Engineer: The surface this antibody Fv covers takes in an early loop and helix, a strand, and the hydrophobic C-terminal tail of its target, a DUF5678 domain-containing protein from the TACK group.

Target: MVGIVYQAPQISKEEYQKYRGKHVAIYKNKIIAEGNNSVEALKKALEKHPELKPEQIELYYIQIVDELIL

Starting antibody: VH: QVQLVQSGAEVKKPGSSVKVSCKASGGSPIGYIDSWVRQAPGQGLEWMGRILSLFGKANYAQKFQGRVTITADKSTSTAYMELSSLRSEDTAVYYCARLPVFIYKDGDETYYWGQGTLVTVSS VL: DIQMTQSPSSVSASVGDRVTITCRASQGTRDPRAWYQQTPGKAPKLLIYAANKLQSGVPSRFSGSGSGTDFTLTISSLQPEDFATYYCQQRNKSQVTFGPGTKVDIK

Structure prediction before any mutation:
Amino acid sequence: MVGIVYQAPQISKEEYQKYRGKHVAIYKNKIIAEGNNSVEALKKALEKHPELKPEQIELYYIQIVDELIL
Amino acid sequence: QVQLVQSGAEVKKPGSSVKVSCKASGGSPIGYIDSWVRQAPGQGLEWMGRILSLFGKANYAQKFQGRVTITADKSTSTAYMELSSLRSEDTAVYYCARLPVFIYKDGDETYYWGQGTLVTVSS
Amino acid sequence: DIQMTQSPSSVSASVGDRVTITCRASQGTRDPRAWYQQTPGKAPKLLIYAANKLQSGVPSRFSGSGSGTDFTLTISSLQPEDFATYYCQQRNKSQVTFGPGTKVDIK
Repeated sequence: MVGIVYQAPQISKEEYQKYRGKHVAIYKNKIIAEGNNSVEALKKALEKHPELKPEQIELYYIQIVDELIL
Repeated sequence: QVQLVQSGAEVKKPGSSVKVSCKASGGSPIGYIDSWVRQAPGQGLEWMGRILSLFGKANYAQKFQGRVTITADKSTSTAYMELSSLRSEDTAVYYCARLPVFIYKDGDETYYWGQGTLVTVSS
Repeated sequence: DIQMTQSPSSVSASVGDRVTITCRASQGTRDPRAWYQQTPGKAPKLLIYAANKLQSGVPSRFSGSGSGTDFTLTISSLQPEDFATYYCQQRNKSQVTFGPGTKVDIK
């Protein structure tokens, strides 16, 4: 279901500032890794958590709000 | 896919207030921008304001400053626009538009729109 | 506040025609420009964002260009489904302004 907008898990303002403009890997509603693209974020997540499978990990891009139009 | 559902049409008296809701099915309000745009019958689009729910910060069009309040309820994934001191020229369809801050991996999703809410202000 | 004009206010054109809609702002900004399509009774639909980027699912016959105070939307070959009103939109800091709209009628 590529390209479908999902409701993102909750993050703090501090987490937003840290990860804005990055791709993040999420497991059980927590950011467990990040990268400059979805492949990198997934790779880092699996390196940190070798017990996980790729299908258990959600991948999102966090938009930079300064570029939003409305 | 996310669907935005707005509260139903309302008929209001001049001087009163209206509060329109906009709810996303199956969603979290965190990570969204909720924007409000209205359109009087036969007229163009008019931006009213937005809320960045993550920061709890709203920006209002100068025309509506002091009359409009935009809020969000994170627990129900619902945004609200309240317009006070209603006048007949406030008769319009009010739209909400939601922009995700988080998009599924390499997606390029932009705004999801509600169906619109007709508010009629008449004596 | 930025004031916006659109030209023409309406146009009647044939299928296959090239249609160009111009938007002028009272002052320029670095912020993105957008174009919206609206059919009667429906919410607006984003066509172009960041001045020239096509929203996913929008036909390639739509294009945007321009900078500063002058922006254009071009429909290279008008189709029957393009009967609509088109709005430009500009953001200046935290303020958003729509143009007055251009109605496109298909003969």

Analyst: All structures here are predicted, and each verdict on binding comes from scoring their interfaces rather than from measurement. Numbering is sequential along each chain. Each design is compared with the parent sequence, the best so far.

Engineer: What does serine in place of heavy-chain Gly27 do? That CDR-H1 glycine grazes target Gln7.

Analyst: Predicted binding is essentially unchanged. Serine also just brushes Gln7, so it seems to add little, and glycine stays.

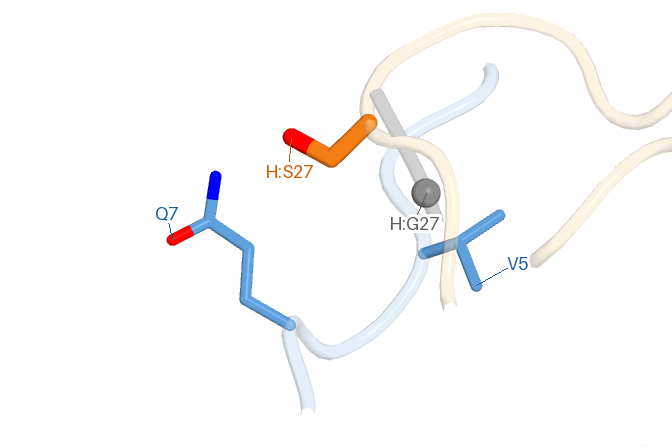
Serine (orange) in place of heavy-chain Gly27 (gray), with target Val5 and Gln7 (blue). Each close-up shows one of several predicted models, with close polar atoms joined by dashes; some don't hold up in repeat predictions, and the text doesn't count them.

Engineer: In CDR-H2, what about isoleucine in place of heavy-chain Arg50 and glutamine in place of Phe55?

Analyst: Arg50 lies against target Leu70 and hydrogen-bonds to its backbone; Phe55 rests on target Lys13 and Tyr16. The modelled interaction holds about level, so neither mutation is kept. Both new residues make only glancing contact, but the binder shifts, and a salt bridge from light-chain Lys53 to target Glu67 may compensate.

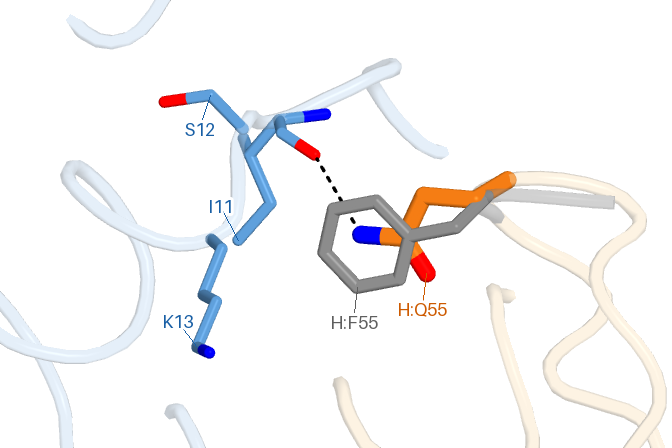
Glutamine in place of heavy-chain Phe55, with target Ile11, Ser12 and Lys13, the parent overlaid on the new pose.

Engineer: In CDR-H3, what of valine in place of heavy-chain Pro100, arginine in place of Lys105 and serine in place of Tyr111?

Analyst: The originals hydrogen-bond to target Gln63, Leu59 and Leu70, respectively. Predicted binding is sharply reduced. No reliable pose emerges, so blaming the lost proline rigidity or tyrosine ring is conjecture.

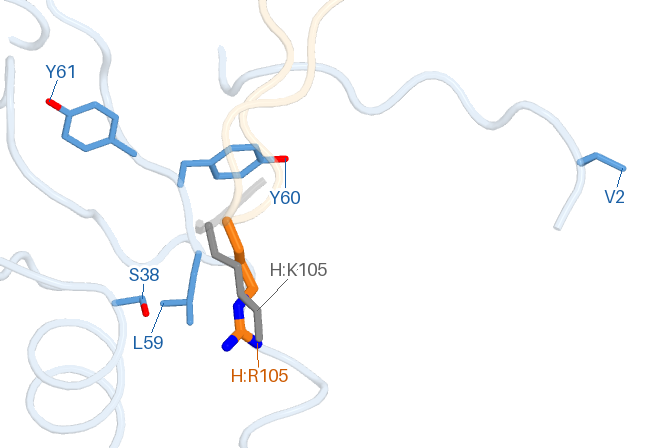
Arginine in place of heavy-chain Lys105, with target Leu59, Tyr60 and Tyr61.

Engineer: And tyrosine in place of heavy-chain Leu99, glycine in place of Ile103 and leucine in place of Tyr111?

Analyst: Leu99 touches target Leu68, Ile103 pairs backbones with target Tyr61, and Tyr111 holds target Leu70. The modelled interaction gets weaker, and the binder's placement is uncertain. Glycine might loosen the pairing, but the effects cannot be separated.

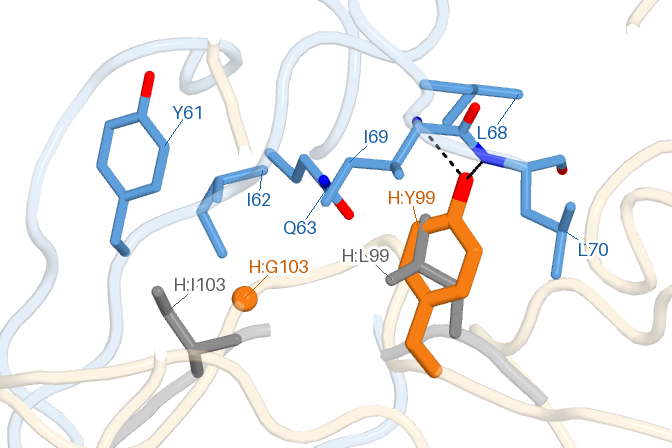
Glycine in place of heavy-chain Ile103 and tyrosine in place of Leu99, with target Tyr61, Gln63 and Leu68.

Engineer: What about glycine in place of heavy-chain Asp106, a CDR-H3 residue with no consistent target contact?

Analyst: Predicted binding is greatly improved, and this becomes the parent sequence. Glycine makes no consistent contact either. Heavy-chain Trp47 and light-chain Phe98 now meet target Leu70, while heavy-chain Lys105 leaves target Leu59. Removing a charge or freeing the backbone may help the tail settle between the chains.

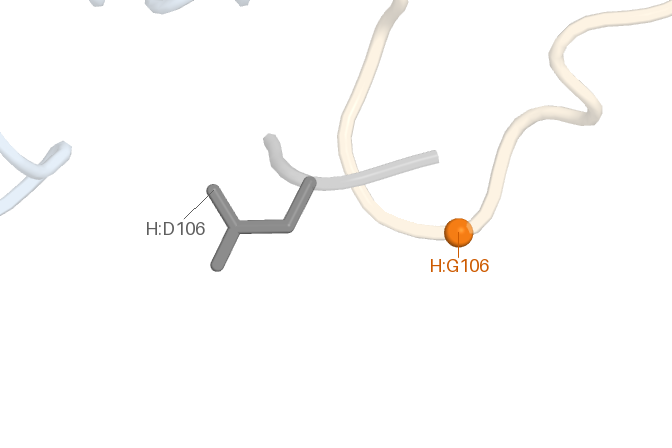
Glycine in place of heavy-chain Asp106, the parent overlaid on the new pose.

Engineer: How about glutamine in place of heavy-chain Gly31 and lysine in place of Tyr104?

Analyst: Gly31 skims target Ala8, and Tyr104 leans on target Tyr60. Predicted binding is about the same, so the parent sequence stands. Lysine keeps the Tyr60 contact, and glutamine reaches target Gln10 and hydrogen-bonds to the backbone of target Ile11, without evident net benefit.

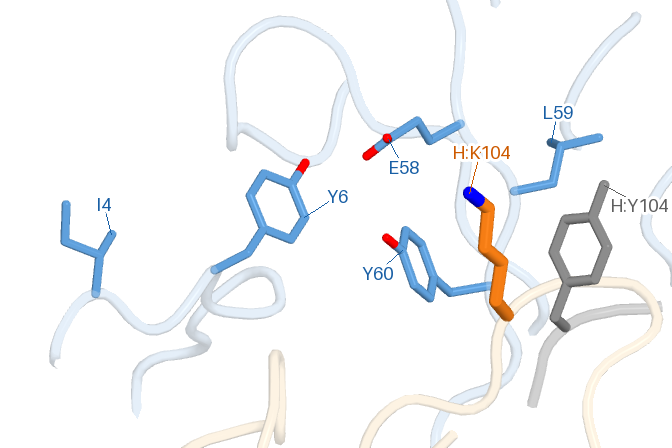
Lysine in place of heavy-chain Tyr104, with target Tyr6, Glu58 and Tyr60.

Engineer: What comes of leucine in place of heavy-chain Phe55, valine in place of heavy-chain Ile103 and tyrosine in place of light-chain Pro32?

Analyst: Phe55 covers target Ser12, Lys13 and Tyr16, Ile103 touches target Tyr61 and Gln63, and Pro32, in CDR-L1, meets target Glu67. The modelled interaction gets much weaker. Valine keeps the backbone pairing but loses packing against Tyr61, while leucine and tyrosine only graze the target. Thinner packing at three sites could explain it.

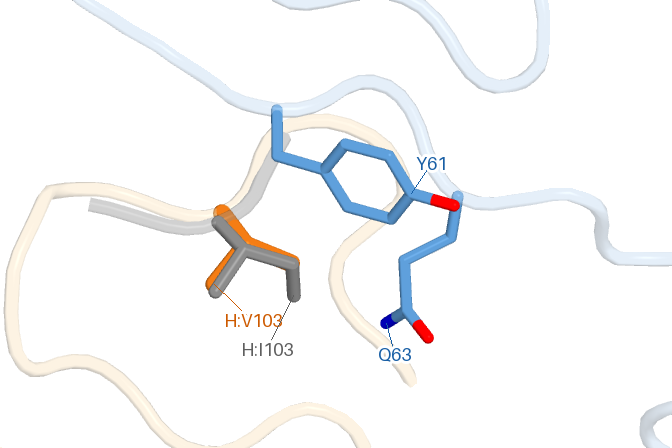
Valine in place of heavy-chain Ile103, with target Tyr61 and Gln63.

Engineer: And threonine in place of heavy-chain Leu54, proline in place of Val101 and serine in place of Ile103?

Analyst: Leu54 brushes the target's early loop; Val101 and Ile103 pair backbones with target Gln63 and Tyr61. Predicted binding is greatly reduced, with no dependable pose. Proline lacks a backbone NH and could disrupt that pairing.

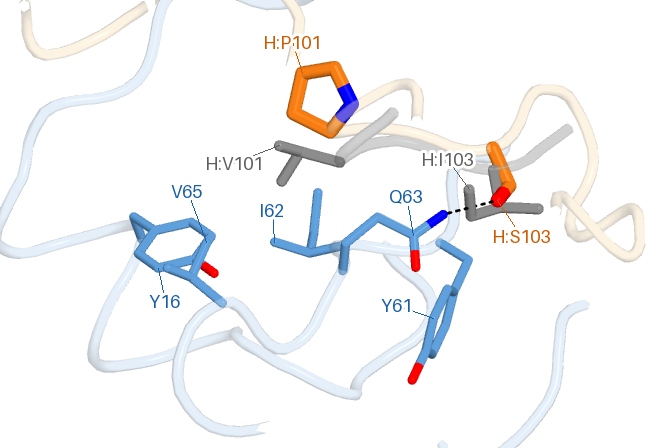
Serine in place of heavy-chain Ile103 and proline in place of Val101, with target Tyr16, Tyr61 and Gln63.

Engineer: What of threonine in place of heavy-chain Pro100, tryptophan in place of heavy-chain Ile103 and arginine in place of light-chain Pro32?

Analyst: The originals contact target Gln63, Tyr61 and Glu67, respectively. This design's modelled interaction is far weaker. Its geometry is unresolved, though tryptophan might crowd the target strand.

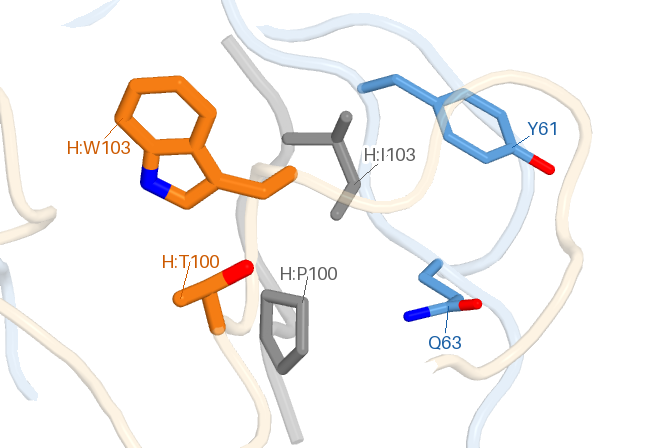
Tryptophan in place of heavy-chain Ile103 and threonine in place of Pro100, overlaid on the parent's pose, with target Tyr61 and Gln63.

Engineer: How about leucine in place of heavy-chain Gly31 and glycine in place of Tyr111?

Analyst: Gly31 skims target Ala8, while Tyr111 lies against target Leu68 and Leu70, hydrogen-bonding to both backbones. Predicted binding is much reduced. The binder shifts, leucine grazes target Ile11 and Tyr16, and glycine makes no lasting contact. Losing tyrosine's grip on the tail is a plausible cause.

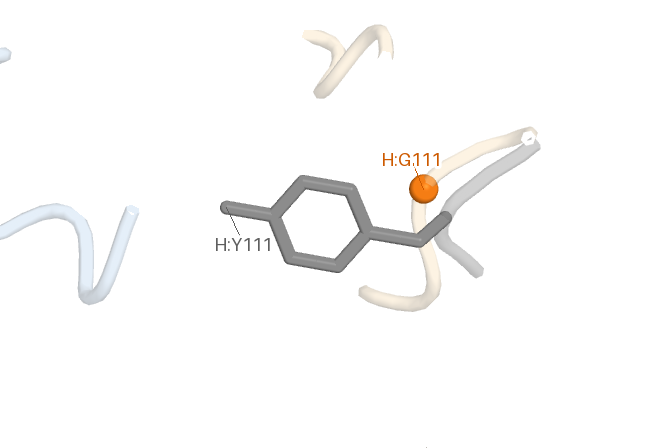
Glycine in place of heavy-chain Tyr111, the parent overlaid on the new pose.

Engineer: And leucine in place of heavy-chain Ile33, with phenylalanine in place of Leu54?

Analyst: Ile33 touches target Ile69, and Leu54 brushes target Pro9 through Ile11. The modelled interaction gets far weaker. Leucine meets target Leu68, and phenylalanine rests on target Ile11 and Tyr16, contacts that do not explain the loss.

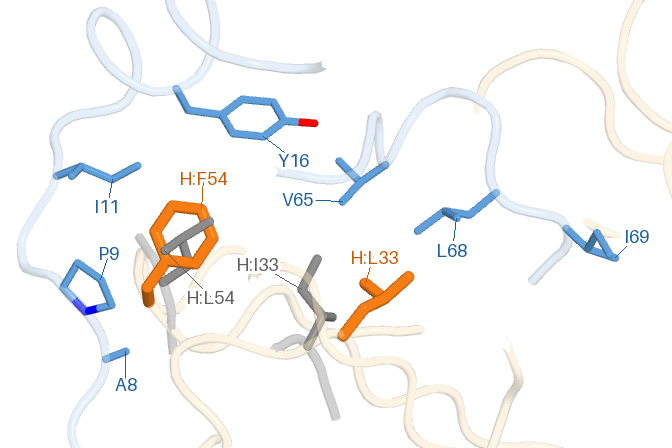
Phenylalanine in place of heavy-chain Leu54 and leucine in place of Ile33, with target Ile11, Tyr16, Leu68 and Ile69.

Engineer: What about asparagine in place of heavy-chain Ile103 and tyrosine in place of light-chain Pro32?

Analyst: Ile103 sits against target Tyr61 and Gln63, and Pro32 against target Glu67. Predicted binding is steeply reduced. Tyrosine retains the Glu67 contact, but asparagine keeps only the backbone pairing, so lost packing may contribute.

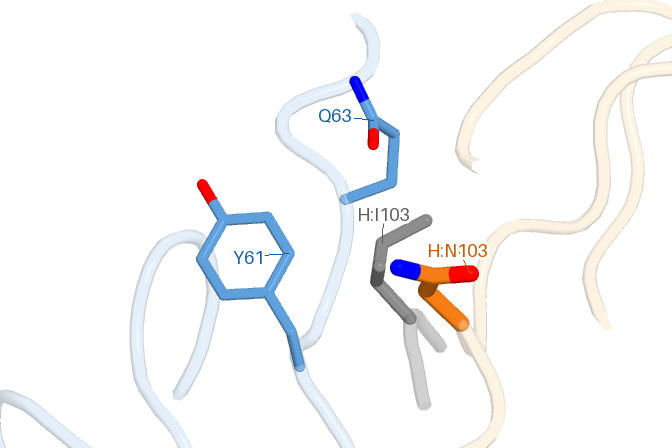
Asparagine in place of heavy-chain Ile103, with target Tyr61 and Gln63.

Engineer: And aspartate in place of heavy-chain Phe55, isoleucine in place of heavy-chain Val101 and arginine in place of light-chain Pro32?

Analyst: Phe55 and Val101 both touch target Tyr16, Val101 also meets target Val65, and Pro32 meets target Glu67. Here predicted binding is reduced. Aspartate touches only target Lys13, isoleucine loses Val65, and arginine hydrogen-bonds to the backbone of target Asp66. That bond may not repay the lost hydrophobic contact.

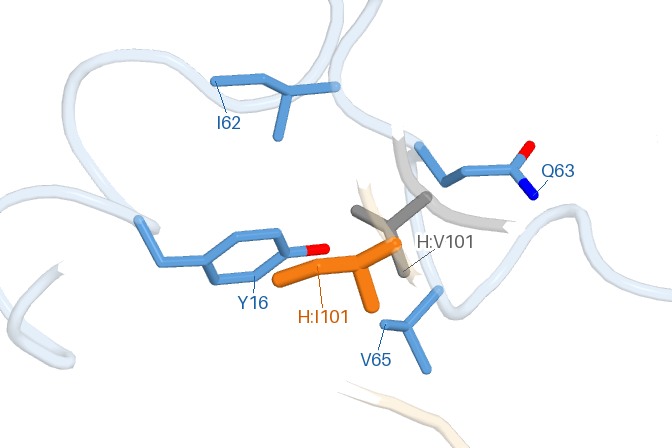
Isoleucine in place of heavy-chain Val101, with target Tyr16, Gln63 and Val65.

Engineer: What of valine in place of heavy-chain Phe55, tyrosine in place of heavy-chain Ile103 and asparagine in place of light-chain Pro32?

Analyst: The originals rest on the target's early helix, strand and Glu67, respectively. The modelled interaction gets much weaker. Without a trustworthy pose, poorer coverage of the helix by valine is only a possibility.

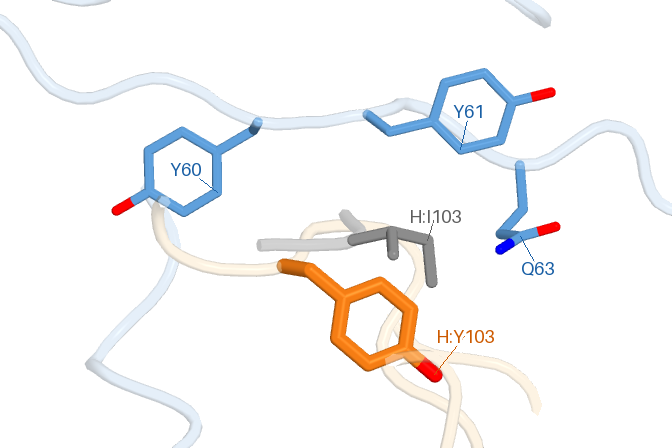
Tyrosine in place of heavy-chain Ile103, with target Tyr60, Tyr61 and Gln63.

Engineer: How about glutamine in place of heavy-chain Gly31, leucine in place of Phe102 and threonine in place of Ile103?

Analyst: Gly31 skims target Ala8, Phe102 nestles among target Pro9, Ile11, Ile26, Tyr60 and Ile62, and Ile103 pairs with target Tyr61. Predicted binding is improved, and all three mutations enter the parent sequence. In a shifted pose, glutamine hydrogen-bonds to the Ile11 backbone, and leucine keeps all those partners except Ile26. Threonine, branched like isoleucine, preserves the pairing and adds a hydrogen bond to target Gln63. The new bonds may help, though no mutation can be credited alone.

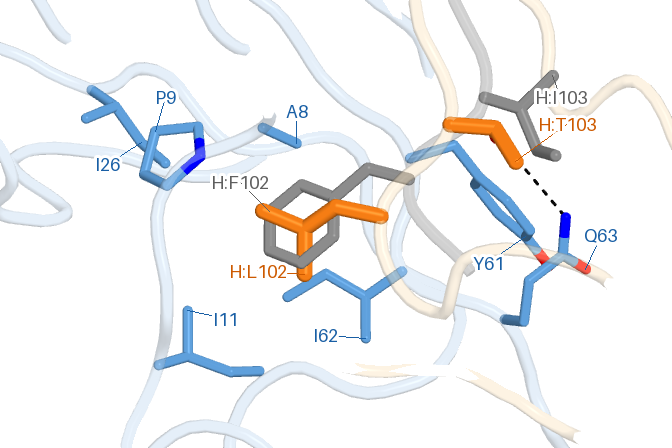
Leucine in place of heavy-chain Phe102 and threonine in place of Ile103, with target Ile11, Tyr61, Ile62 and Gln63.

Engineer: And leucine in place of heavy-chain Val101, with lysine in place of Tyr104?

Analyst: Val101 touches target Tyr16 and pairs with target Gln63; Tyr104 now only grazes target Leu59 and Tyr60. The modelled interaction gets stronger, and both mutations are kept. Leucine retains valine's contacts and reaches target Ile11, while lysine lies against Tyr60. Together they may fit this hydrophobic surface more closely.

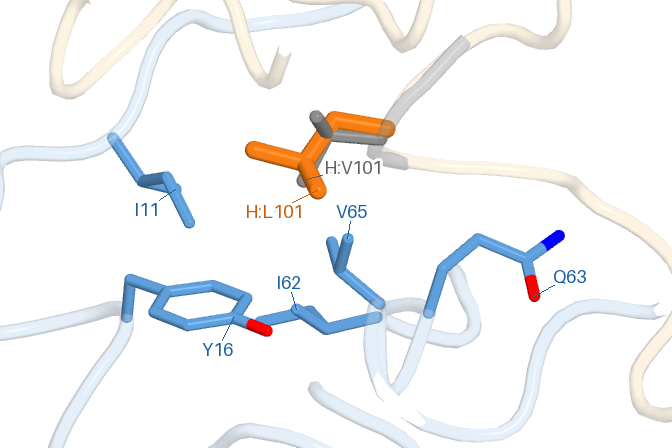
Leucine in place of heavy-chain Val101, with target Ile11, Tyr16 and Gln63.

Engineer: Which design is best overall?

Analyst: That one, with a confidently modelled interface and predicted binding greatly improved over the start. It carries heavy-chain Gln31, Leu101, Leu102, Thr103, Lys104 and Gly106.

Final antibody: VH: QVQLVQSGAEVKKPGSSVKVSCKASGGSPIQYIDSWVRQAPGQGLEWMGRILSLFGKANYAQKFQGRVTITADKSTSTAYMELSSLRSEDTAVYYCARLPLLTKKGGDETYYWGQGTLVTVSS VL: DIQMTQSPSSVSASVGDRVTITCRASQGTRDPRAWYQQTPGKAPKLLIYAANKLQSGVPSRFSGSGSGTDFTLTISSLQPEDFATYYCQQRNKSQVTFGPGTKVDIK

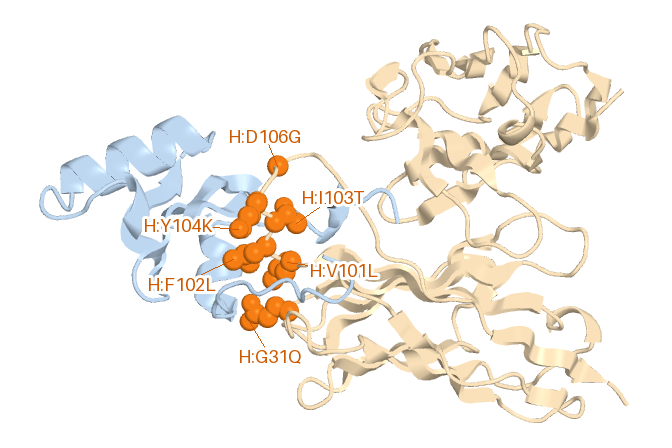
The final complex, target pale blue and binder pale orange, with mutated side chains as orange spheres.

Engineer: What does this target want from a binder?

Analyst: The predictions favor a CDR-H3 that pairs backbones with target Gln63 and Tyr61 through heavy-chain positions 101 and 103. They favor hydrophobic side chains at 101 and 102, isoleucine or threonine at 103, and glycine at 106, the only gain traced to a single mutation. Around target Leu70, they favor aromatic packing and hydrogen-bond donors, with heavy-chain Tyr111 supplying both. Heavy-chain Gln31 suits the early loop's backbone, while Leu54 and Phe55 cover the adjoining helix, although one design tolerates losing Phe55.

They disfavor designs with proline at heavy-chain 101 or aromatics at 103, and those replacing heavy-chain Pro100, Tyr111 or light-chain Pro32. Each of those cautions rests on combined mutations, so individual blame remains uncertain.